# Nanobody substitutions against a Helicobacter ribosomal RNA methyltransferase

The target is ribosomal RNA small subunit methyltransferase G from Helicobacter, and the sequence shown may be one domain of it.

Target sequence: MNLSTLAPYIDKNLDLQTIKQNLNLYTTILLEWNQTHNLTGAQSAQDIQKNIIDSLYPLCFLRDFELCLDVGSGAGFPAIALAIAKPKQEFILSEPRAKRAAFLLFVKQKLKLHNIHIEKKSIQEIHTKADLITSRAVMPTSKLLHLCSKNLTHNGYYLLYKGELSATLPNNLKSQIFKRDERIYLYIKGEI

Starting nanobody, numbered sequentially along the chain: QVQLQESGGGLVQPGGSLRLSCAASGSISSIDIMGWYRQPPGKQREWVATITASGSTYYADSVKGRFAISRDNAKNTVYLQMNDLKPEDTAVYYCNALSSGKRSWGQGTQVTVSS

Co-folded model of the target and the binder:
């Protein structure tokens, strides 16, 4: 996997080779599990690696954060990739489905990712307040913001991974739109 | 802002036990993640154990089976029970908390395991 474009935005205290090794192991595990559990639509290592790069691109523009709450973590995009690249930051992954939560726990244990914490709960059942909320789920932006408003700190941000620009952005929140290839990133400040 | 105070460190012989406490005080709204890190002499600080608000616990391989982390949510206090202590467990132990997106560290407590 080629991370040269992203290398300046990855934690300087961590060997880039270690990050590449962990991302490759994650790719291998996901390929193996996906053959029997249908965790993601990605069918090849190349597809998974593309999803990893898509997950990591926001490191170019993200403000500092200490705690990320990832909503509907699924197969681990973006949270697993981000946590590998940002080992000093903490990540809580909300994934209520048992097979997907078991996959995420297996990845955590196999890669020894102590900064990842899997909650087998829907977002409605989680009371954590985080300064970054991420999601790549197929949920309308307005619904996600409504469900997660209790979970964002005063100065926190939402980072939403979209396939195309939805017509509706929140009218009472400051928002930025970033684009790379076919991926759109909605970066939304949670306070007025 | 959460303020953290460690206690319970000291000198102990190999095979002995210690219990560390970390009390959170100050302006507390919630504590989402608490844990312990340690800095052995001449080495970088390393992760030891974590407990989440939901009660999930995680341990470094070097301490698994010997150390136990627990949390008293009513007192906002985390404990680290350290059993079967070894000379390589000698370090300054730091409590860490994430509360409302802000990370706080304690001042540290010395643990020395020496025959």
């Amino acid at each position: 996997m080629n991370l040269s474009t992203l290398a300046p935005y990855i934690d300087k205290n961590l060997d880039l080779q270690t990050i590449k090794q962990n991302l490759n192991l994650y790719t291998t595990i996901l390929l193996e599990w996906n053959q029997t559990h249908n965790l993601t639509g990605a069918q090849s290592a190349q597809d998974i690696q593309k999803n990893i790069i898509d997950s990591l691109y926001p490191l170019c523009f993200l403000r500092d954060f200490e705690l990320c709450l990832d909503v509907g973590s699924g197969a681990g995009f973006p949270a697993i990739a981000l946590a590998i690249a940002k080992p000093k930051q903490e990540f809580i992954l909300s994934e209520p489905r048992a097979k997907r939560a078991a996959f995420l726990l297996f990845v955590k244990q196999k890669l020894k990712l102590h900064n990842i914490h899997i909650e087998k709960k829907s977002i409605q059942e989680i009371h954590t307040k985080a300064d970054l909320i991420t999601s790549r789920a197929v949920m309308p932006t307005s619904k996600l913001l409504h469900l997660c408003s209790k979970n964002l700190t005063h100065n926190g941000y939402y980072l939403l991974y979209k396939g195309e620009l939805s017509a509706t952005l929140p009218n009472n929140l400051k928002s930025q739109i970033f684009k790379r290839d076919e991926r759109i990133y909605l970066y939304i400040k949670g306070e007025i | 802002q959460v303020q953290l105070q460690e206690s319970g460190g000291g000198l102990v012989q190999p095979g002995g036990s210690l219990r560390l406490s970390c009390a959170a005080s100050g302006s507390i709204s919630s504590i989402d993640i608490m844990g312990w890190y340690r800095q052995p002499p001449g080495k970088q600080r390393e992760w030891v154990a974590t407990i989440t608000a939901s009660g999930s616990t995680y341990y470094a391989d070097s301490v698994k089976g010997r150390f136990a982390i627990s949390r008293d949510n009513a007192k906002n206090t985390v404990y680290l029970q350290m059993n079967d202590l070894k000379p390589e467990d000698t370090a300054v132990y730091y409590c860490n908390a994430l509360s409302s997106g802000k990370r706080s560290w304690g001042q540290g407590t010395q643990v020395t395991v020496s025959s």

Every structure and every binding verdict below was computed by structure prediction; none was measured.

## CDR1 and the arginine of CDR3

The first candidate carried two substitutions, Ile33Tyr in CDR1 and Arg103Ser in CDR3. Together they were predicted to be severely harmful, and the starting design stayed the baseline. Ile33 had rested against the target's Glu90, Ile92 and His117, while Arg103 had formed salt bridges with the target's Glu66 and Glu90 and a hydrogen bond to the backbone of Lys88. With both residues changed, the model no longer placed the nanobody with confidence. Serine is short and uncharged, so the loss of the arginine's charge beside two glutamates is a likely contributor, but the pair leaves the share of Ile33Tyr unknown.

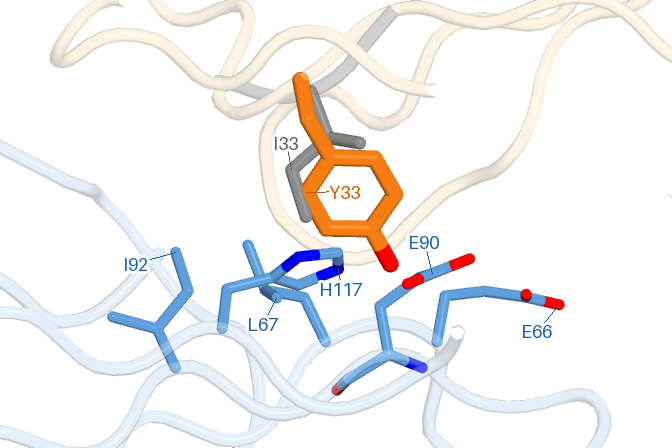
Ile33Tyr laid onto the earlier design's pose, with the old side chain in gray, the new one in orange, and target residues Glu66, Leu67, Glu90, Ile92 and His117 in blue. Throughout, dashed lines are the polar contacts of just the one model drawn; the description keeps to bonds found in a majority of the models.

The next candidate had one substitution, Gly101Ala in CDR3. It outperformed the baseline in silico and replaced it. Gly101 had made only slight contact with the target's Glu66, Lys129, Asp131 and Thr153, whereas Ala101 settled against Asp131. Elsewhere some contacts disappeared: Asp32 with Leu67, Leu98 with Glu66, and the Arg103 hydrogen bond to the Lys88 backbone. The extra methyl group gives a little more surface to bury, but given those losses the contacts do not fully explain the gain.

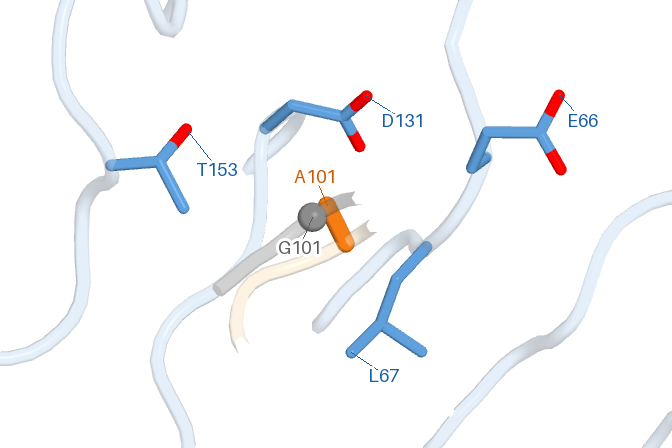
Gly101Ala, with target residues Glu66, Leu67, Asp131 and Thr153.

Arg103Tyr, again in CDR3, was then tested alone. It was expected to hurt binding badly, and the baseline was kept. In that baseline Arg103 still held salt bridges with the target's Glu66 and Glu90 and lay along Glu90. Tyrosine is large enough to make contacts but has no positive charge to offer the two acids, which probably accounts for the loss of a confident placement. Because nothing else had changed, this result belongs to position 103 itself.

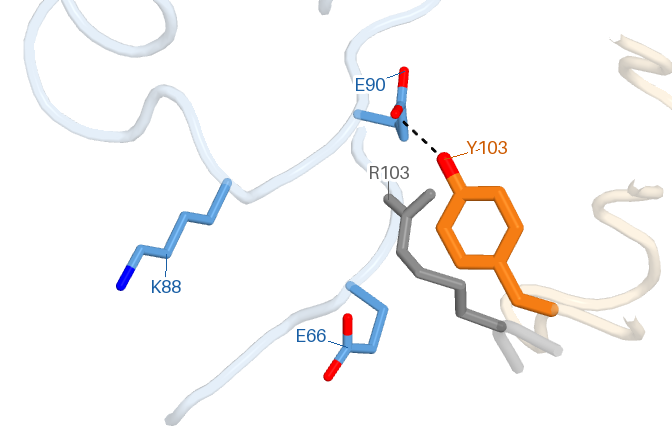
Arg103Tyr, with target residues Glu66, Lys88 and Glu90.

## CDR3 against Leu67 and Glu90

Another candidate combined Asp32Thr in CDR1 with Leu98Phe in CDR3. The pair underperformed the baseline in silico, plainly though not drastically, and was not carried forward. Asp32 had hydrogen-bonded to the target's Thr128 and rested against it; Thr32 kept the contact but not the hydrogen bond. Phe98 held on to Leu98's contacts with the target's Leu67 and Glu90 and added Glu66, while the unchanged Ile33 lost its contact with Glu90. The missing hydrogen bond may have mattered more than the wider aromatic contact, although the two substitutions cannot be separated.

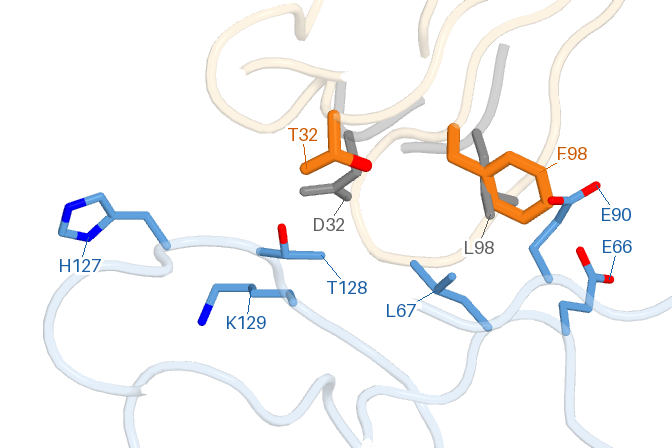
Leu98Phe and Asp32Thr, with target residues Glu66, Leu67, Glu90, His127, Thr128 and Lys129.

Ser100Gly and Arg103Asp, both in CDR3, came next as a pair. The prediction was strongly harmful, so the baseline did not move. Ser100 had only grazed the target's Lys129 and Thr153, while Arg103 had again bridged Glu66 and Glu90. Aspartate would bring a negative charge to two negatively charged residues, and that repulsion is the likeliest reason the nanobody lost its confident placement. Any effect of Ser100Gly remains hidden behind it.

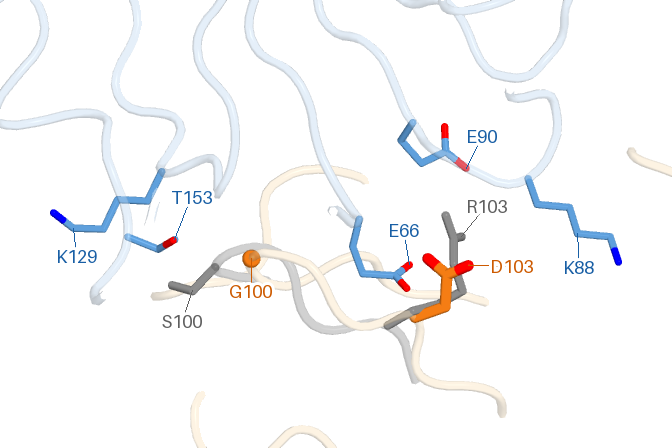
Arg103Asp and Ser100Gly laid onto the earlier design's pose, with target residues Glu66, Lys88, Glu90, Lys129 and Thr153.

Position 98 was then changed alone, by Leu98Arg. This single substitution was predicted to be very harmful, and the baseline stood. Leu98 had sat against the target's Leu67 and Glu90, and with arginine there the model found no placement it trusted. A charged side chain is a poor partner for the greasy Leu67, which is a reasonable inference for the failure, even though Glu90 nearby might have been expected to welcome a positive charge.

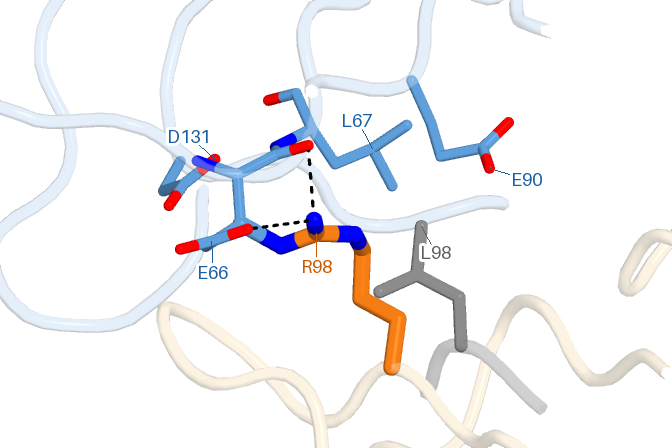
Leu98Arg, with target residues Glu66, Leu67, Glu90 and Asp131.

## CDR2 over His117 and Glu119

In CDR2, a candidate carried Thr52Leu. It was predicted to be helpful and became the new baseline. Thr52 had touched the target's His117; Leu52 covered His117 and reached Glu119 as well. Asp32 lost its hydrogen bond to Thr128 and Ile33 its contact with His117, so the gain was not free. The larger, nonpolar leucine probably helped by burying more surface in this part of the interface.

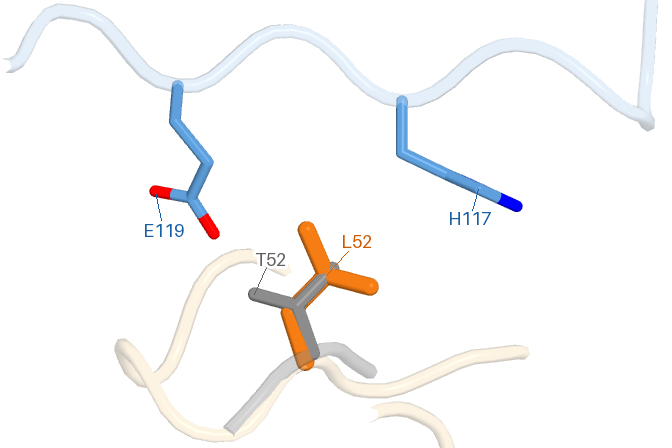
Thr52Leu, with target residues His117 and Glu119.

Two tyrosines followed in one candidate, Asp32Tyr in CDR1 and Thr50Tyr in CDR2. In silico it fell far behind the baseline, which was retained. Asp32 had rested against the target's Thr128 and hydrogen-bonded to the backbone of Lys129. Tyr32 turned instead to Ile92, His117 and Glu119, with a hydrogen bond to Glu119. Thr50 had made only slight contact with His117, whereas Tyr50 lay against His114 and His117 and hydrogen-bonded to Lys108, His117 and the backbone of His114. Meanwhile Ser54 lost its hydrogen bond to Glu119, Leu52 its contact with Glu119, and Ile33 exchanged Ile92 for His117. The two bulky rings may have crowded out established contacts, but a contact count alone would not have foretold so poor a result.

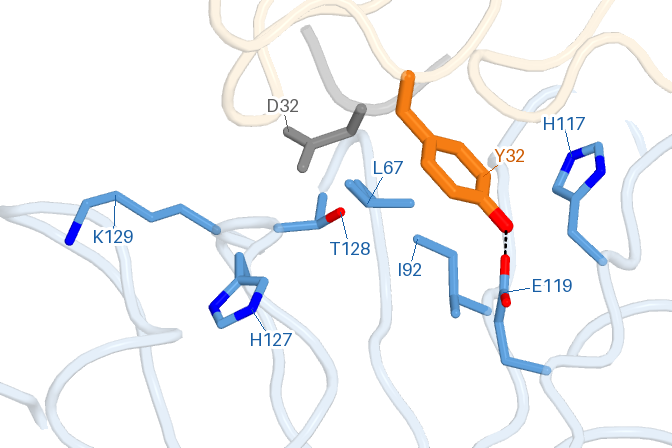
Asp32Tyr, with target residues Leu67, Ile92, His117, Glu119, His127, Thr128 and Lys129.

Ser54Asn in CDR2 and Arg103His in CDR3 were tried together. They were expected to hurt severely, and the baseline remained as it was. Ser54 had hydrogen-bonded to the target's Glu119, and Arg103 had lain along Glu90 in a salt bridge with it. Neither replacement was placed confidently. Histidine is shorter than arginine and often uncharged, so a weakened pairing with Glu90 is a plausible cause; what asparagine did at position 54 cannot be told from this pair.

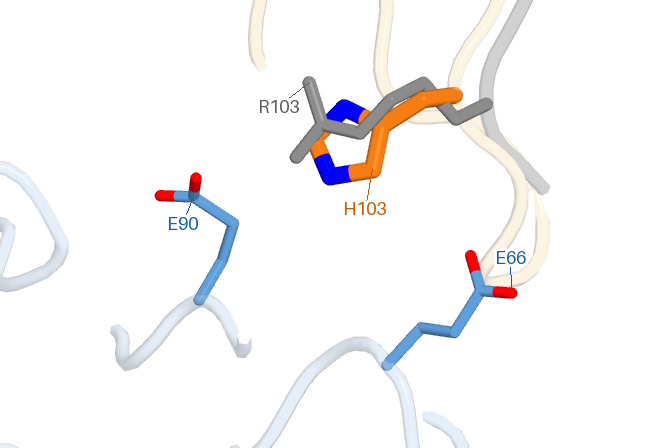
Arg103His, with target residues Glu66 and Glu90.

Ser54Asp then changed position 54 by itself. The substitution was predicted to be strongly harmful and was dropped. Serine had offered the target's Glu119 a small, neutral hydrogen-bonding partner. Aspartate is also small, but its negative charge would probably repel that glutamate, in keeping with the loss of a confident placement.

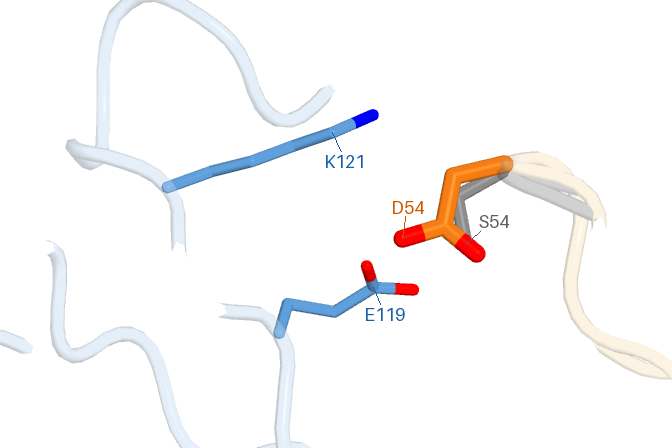
Ser54Asp laid onto the earlier design's pose, with target residues Glu119 and Lys121.

## CDR2 toward His127, with CDR3 and CDR1

The following candidate joined Ala53Arg in CDR2 to Leu98Val in CDR3. It outperformed the baseline in silico, and both substitutions were carried forward. Ala53 had no lasting contact with the target, but Arg53 lay against His127 and hydrogen-bonded to its backbone. Val98 kept the contact with the target's Leu67 and gave up the one with Glu90, while Arg103 regained a salt bridge with Glu66. The long, polar arginine reaching a previously unused residue is an attractive explanation, though the pair does not show how much valine contributed.

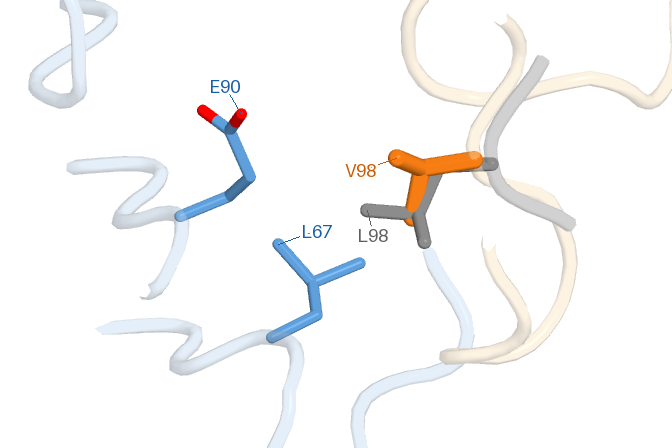
Leu98Val, with target residues Leu67 and Glu90.

Met34Thr, in CDR1, was the only change in the next candidate. It was predicted to be harmless, with no real difference from the baseline, which was kept. Neither methionine nor threonine made a lasting contact with the target, which fits the neutral outcome.

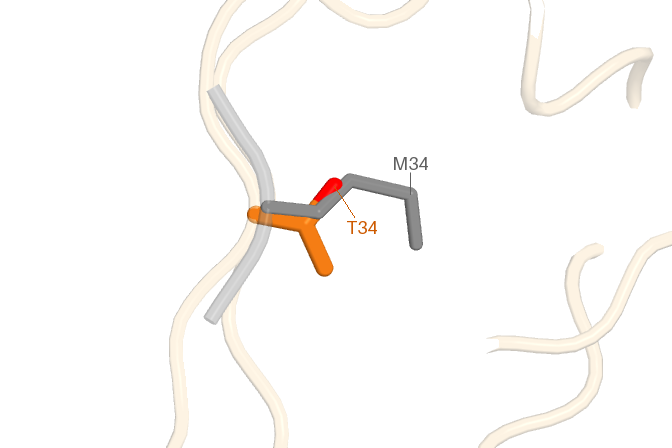
Met34Thr, with no target residue close enough to be drawn.

A further candidate paired Asp32Pro in CDR1 with Tyr58Trp in CDR2. It was predicted to be greatly harmful, and the baseline held. Asp32 had hydrogen-bonded to the target's Thr128 and rested on it; Pro32 kept the contact with Thr128 and added Leu67, but lost the hydrogen bond. Tyr58 had lain against Lys108 and hydrogen-bonded to the backbone of Ile118, and Trp58 kept only Lys108. In CDR3, Val98 exchanged Leu67 for Glu90, Ala101 swapped its side-chain contact with Asp131 for a hydrogen bond from its own backbone, and Arg103 gained a hydrogen bond to the backbone of Lys88. Losing two hydrogen bonds at the changed positions probably hurt, but which loss weighed more is unresolved.

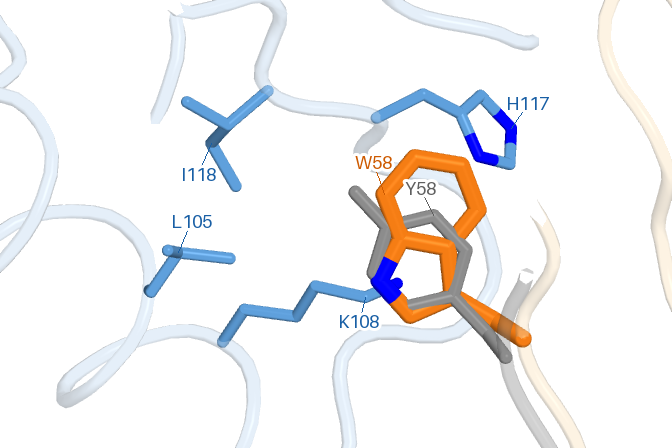
Tyr58Trp, with target residues Leu105, Lys108, His117 and Ile118.

## CDR2 and the tip of CDR3

Leu52Ile in CDR2 and Ala101Gly in CDR3 were combined in another candidate. The pair came out about level with the baseline, so it was not adopted. Leu52 had touched the target's His117, and Ile52 touched both His117 and Glu119. Ala101 had sat against Ala130 and Asp131, while Gly101 made only faint contact with Glu66, Lys129, Asp131 and Thr153. Asp32 gained a hydrogen bond to the backbone of Lys129, and Arg103 one to the backbone of Lys88. Isoleucine and leucine are similar in size and greasiness, which may explain why little changed at position 52; small gains and losses could also have cancelled.

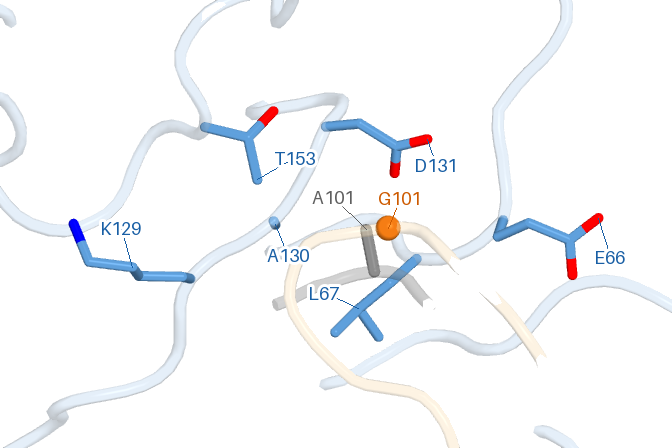
Ala101Gly, with target residues Glu66, Leu67, Lys129, Ala130, Asp131 and Thr153.

Ser56Thr and Thr57Ile, neighbors in CDR2, were introduced together. They were predicted to be helpful, and the candidate became the baseline. Ser56 had made slight contact with the target's Glu119, and Thr56 made equally slight contact with Ile118 and Glu119. Position 57 had no lasting contact before or after. The contacts therefore do not explain the improvement, and the pair gives no way to divide it.

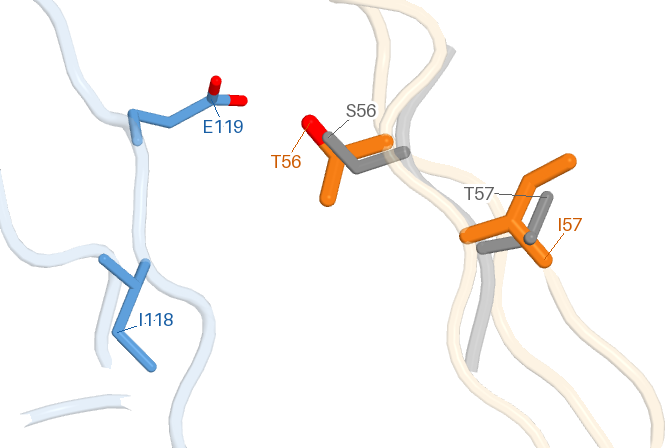
Ser56Thr and Thr57Ile, with target residues Ile118 and Glu119.

## The resulting interface

That candidate was the best of the series, predicted to be far better than the starting design. It combined Thr52Leu, Ala53Arg, Ser56Thr, Thr57Ile, Leu98Val and Gly101Ala.

Best nanobody sequence: QVQLQESGGGLVQPGGSLRLSCAASGSISSIDIMGWYRQPPGKQREWVATILRSGTIYYADSVKGRFAISRDNAKNTVYLQMNDLKPEDTAVYYCNAVSSAKRSWGQGTQVTVSS

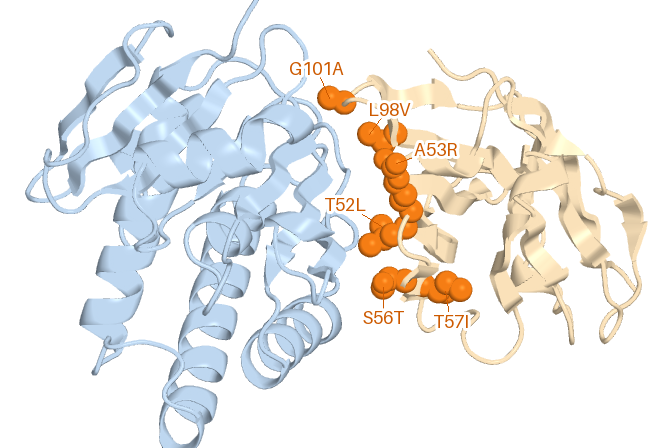
The whole final complex, with the target in pale blue, the binder in pale orange, and the side chains that differ from the start as orange spheres.

## What this target wants from a binder

The predictions most clearly favor a positive charge at binder position 103, facing the target's Glu66 and Glu90. Tyrosine alone was enough to spoil the prediction, and serine, aspartate and histidine each appeared in candidates that fared very badly. Position 98, beside Leu67, favors a nonpolar side chain: arginine alone was strongly unfavorable, valine was part of an improvement, and phenylalanine belonged to a weaker pair.

In CDR2, a medium-sized nonpolar residue at position 52 suits His117 and Glu119; leucine helped alone, and isoleucine looked equivalent within a neutral pair. Position 54 is best left as serine next to Glu119, since aspartate alone was very harmful, while asparagine was seen only alongside a change at 103. An arginine at 53 is promising for its reach to His127, although it arrived together with Leu98Val.

Other lessons are more tentative. Asp32, near Thr128 and Lys129, was replaced three times, always with a second change and always for the worse, so keeping it is the cautious choice. The same caution applies to Ile33 against Glu90 and Ile92, and to Tyr58 against Lys108 and His117, each changed once within a harmful pair. Trp47, resting on His114, was never varied. Alanine at 101 helped when introduced, yet returning to glycine alongside Leu52Ile cost nothing noticeable, so its value is uncertain.

Above all, the predictions advise against placing negative charge near Glu66, Glu90 or Glu119, and against judging a substitution by its number of contacts: the paired tyrosines made many new ones and still fared far worse.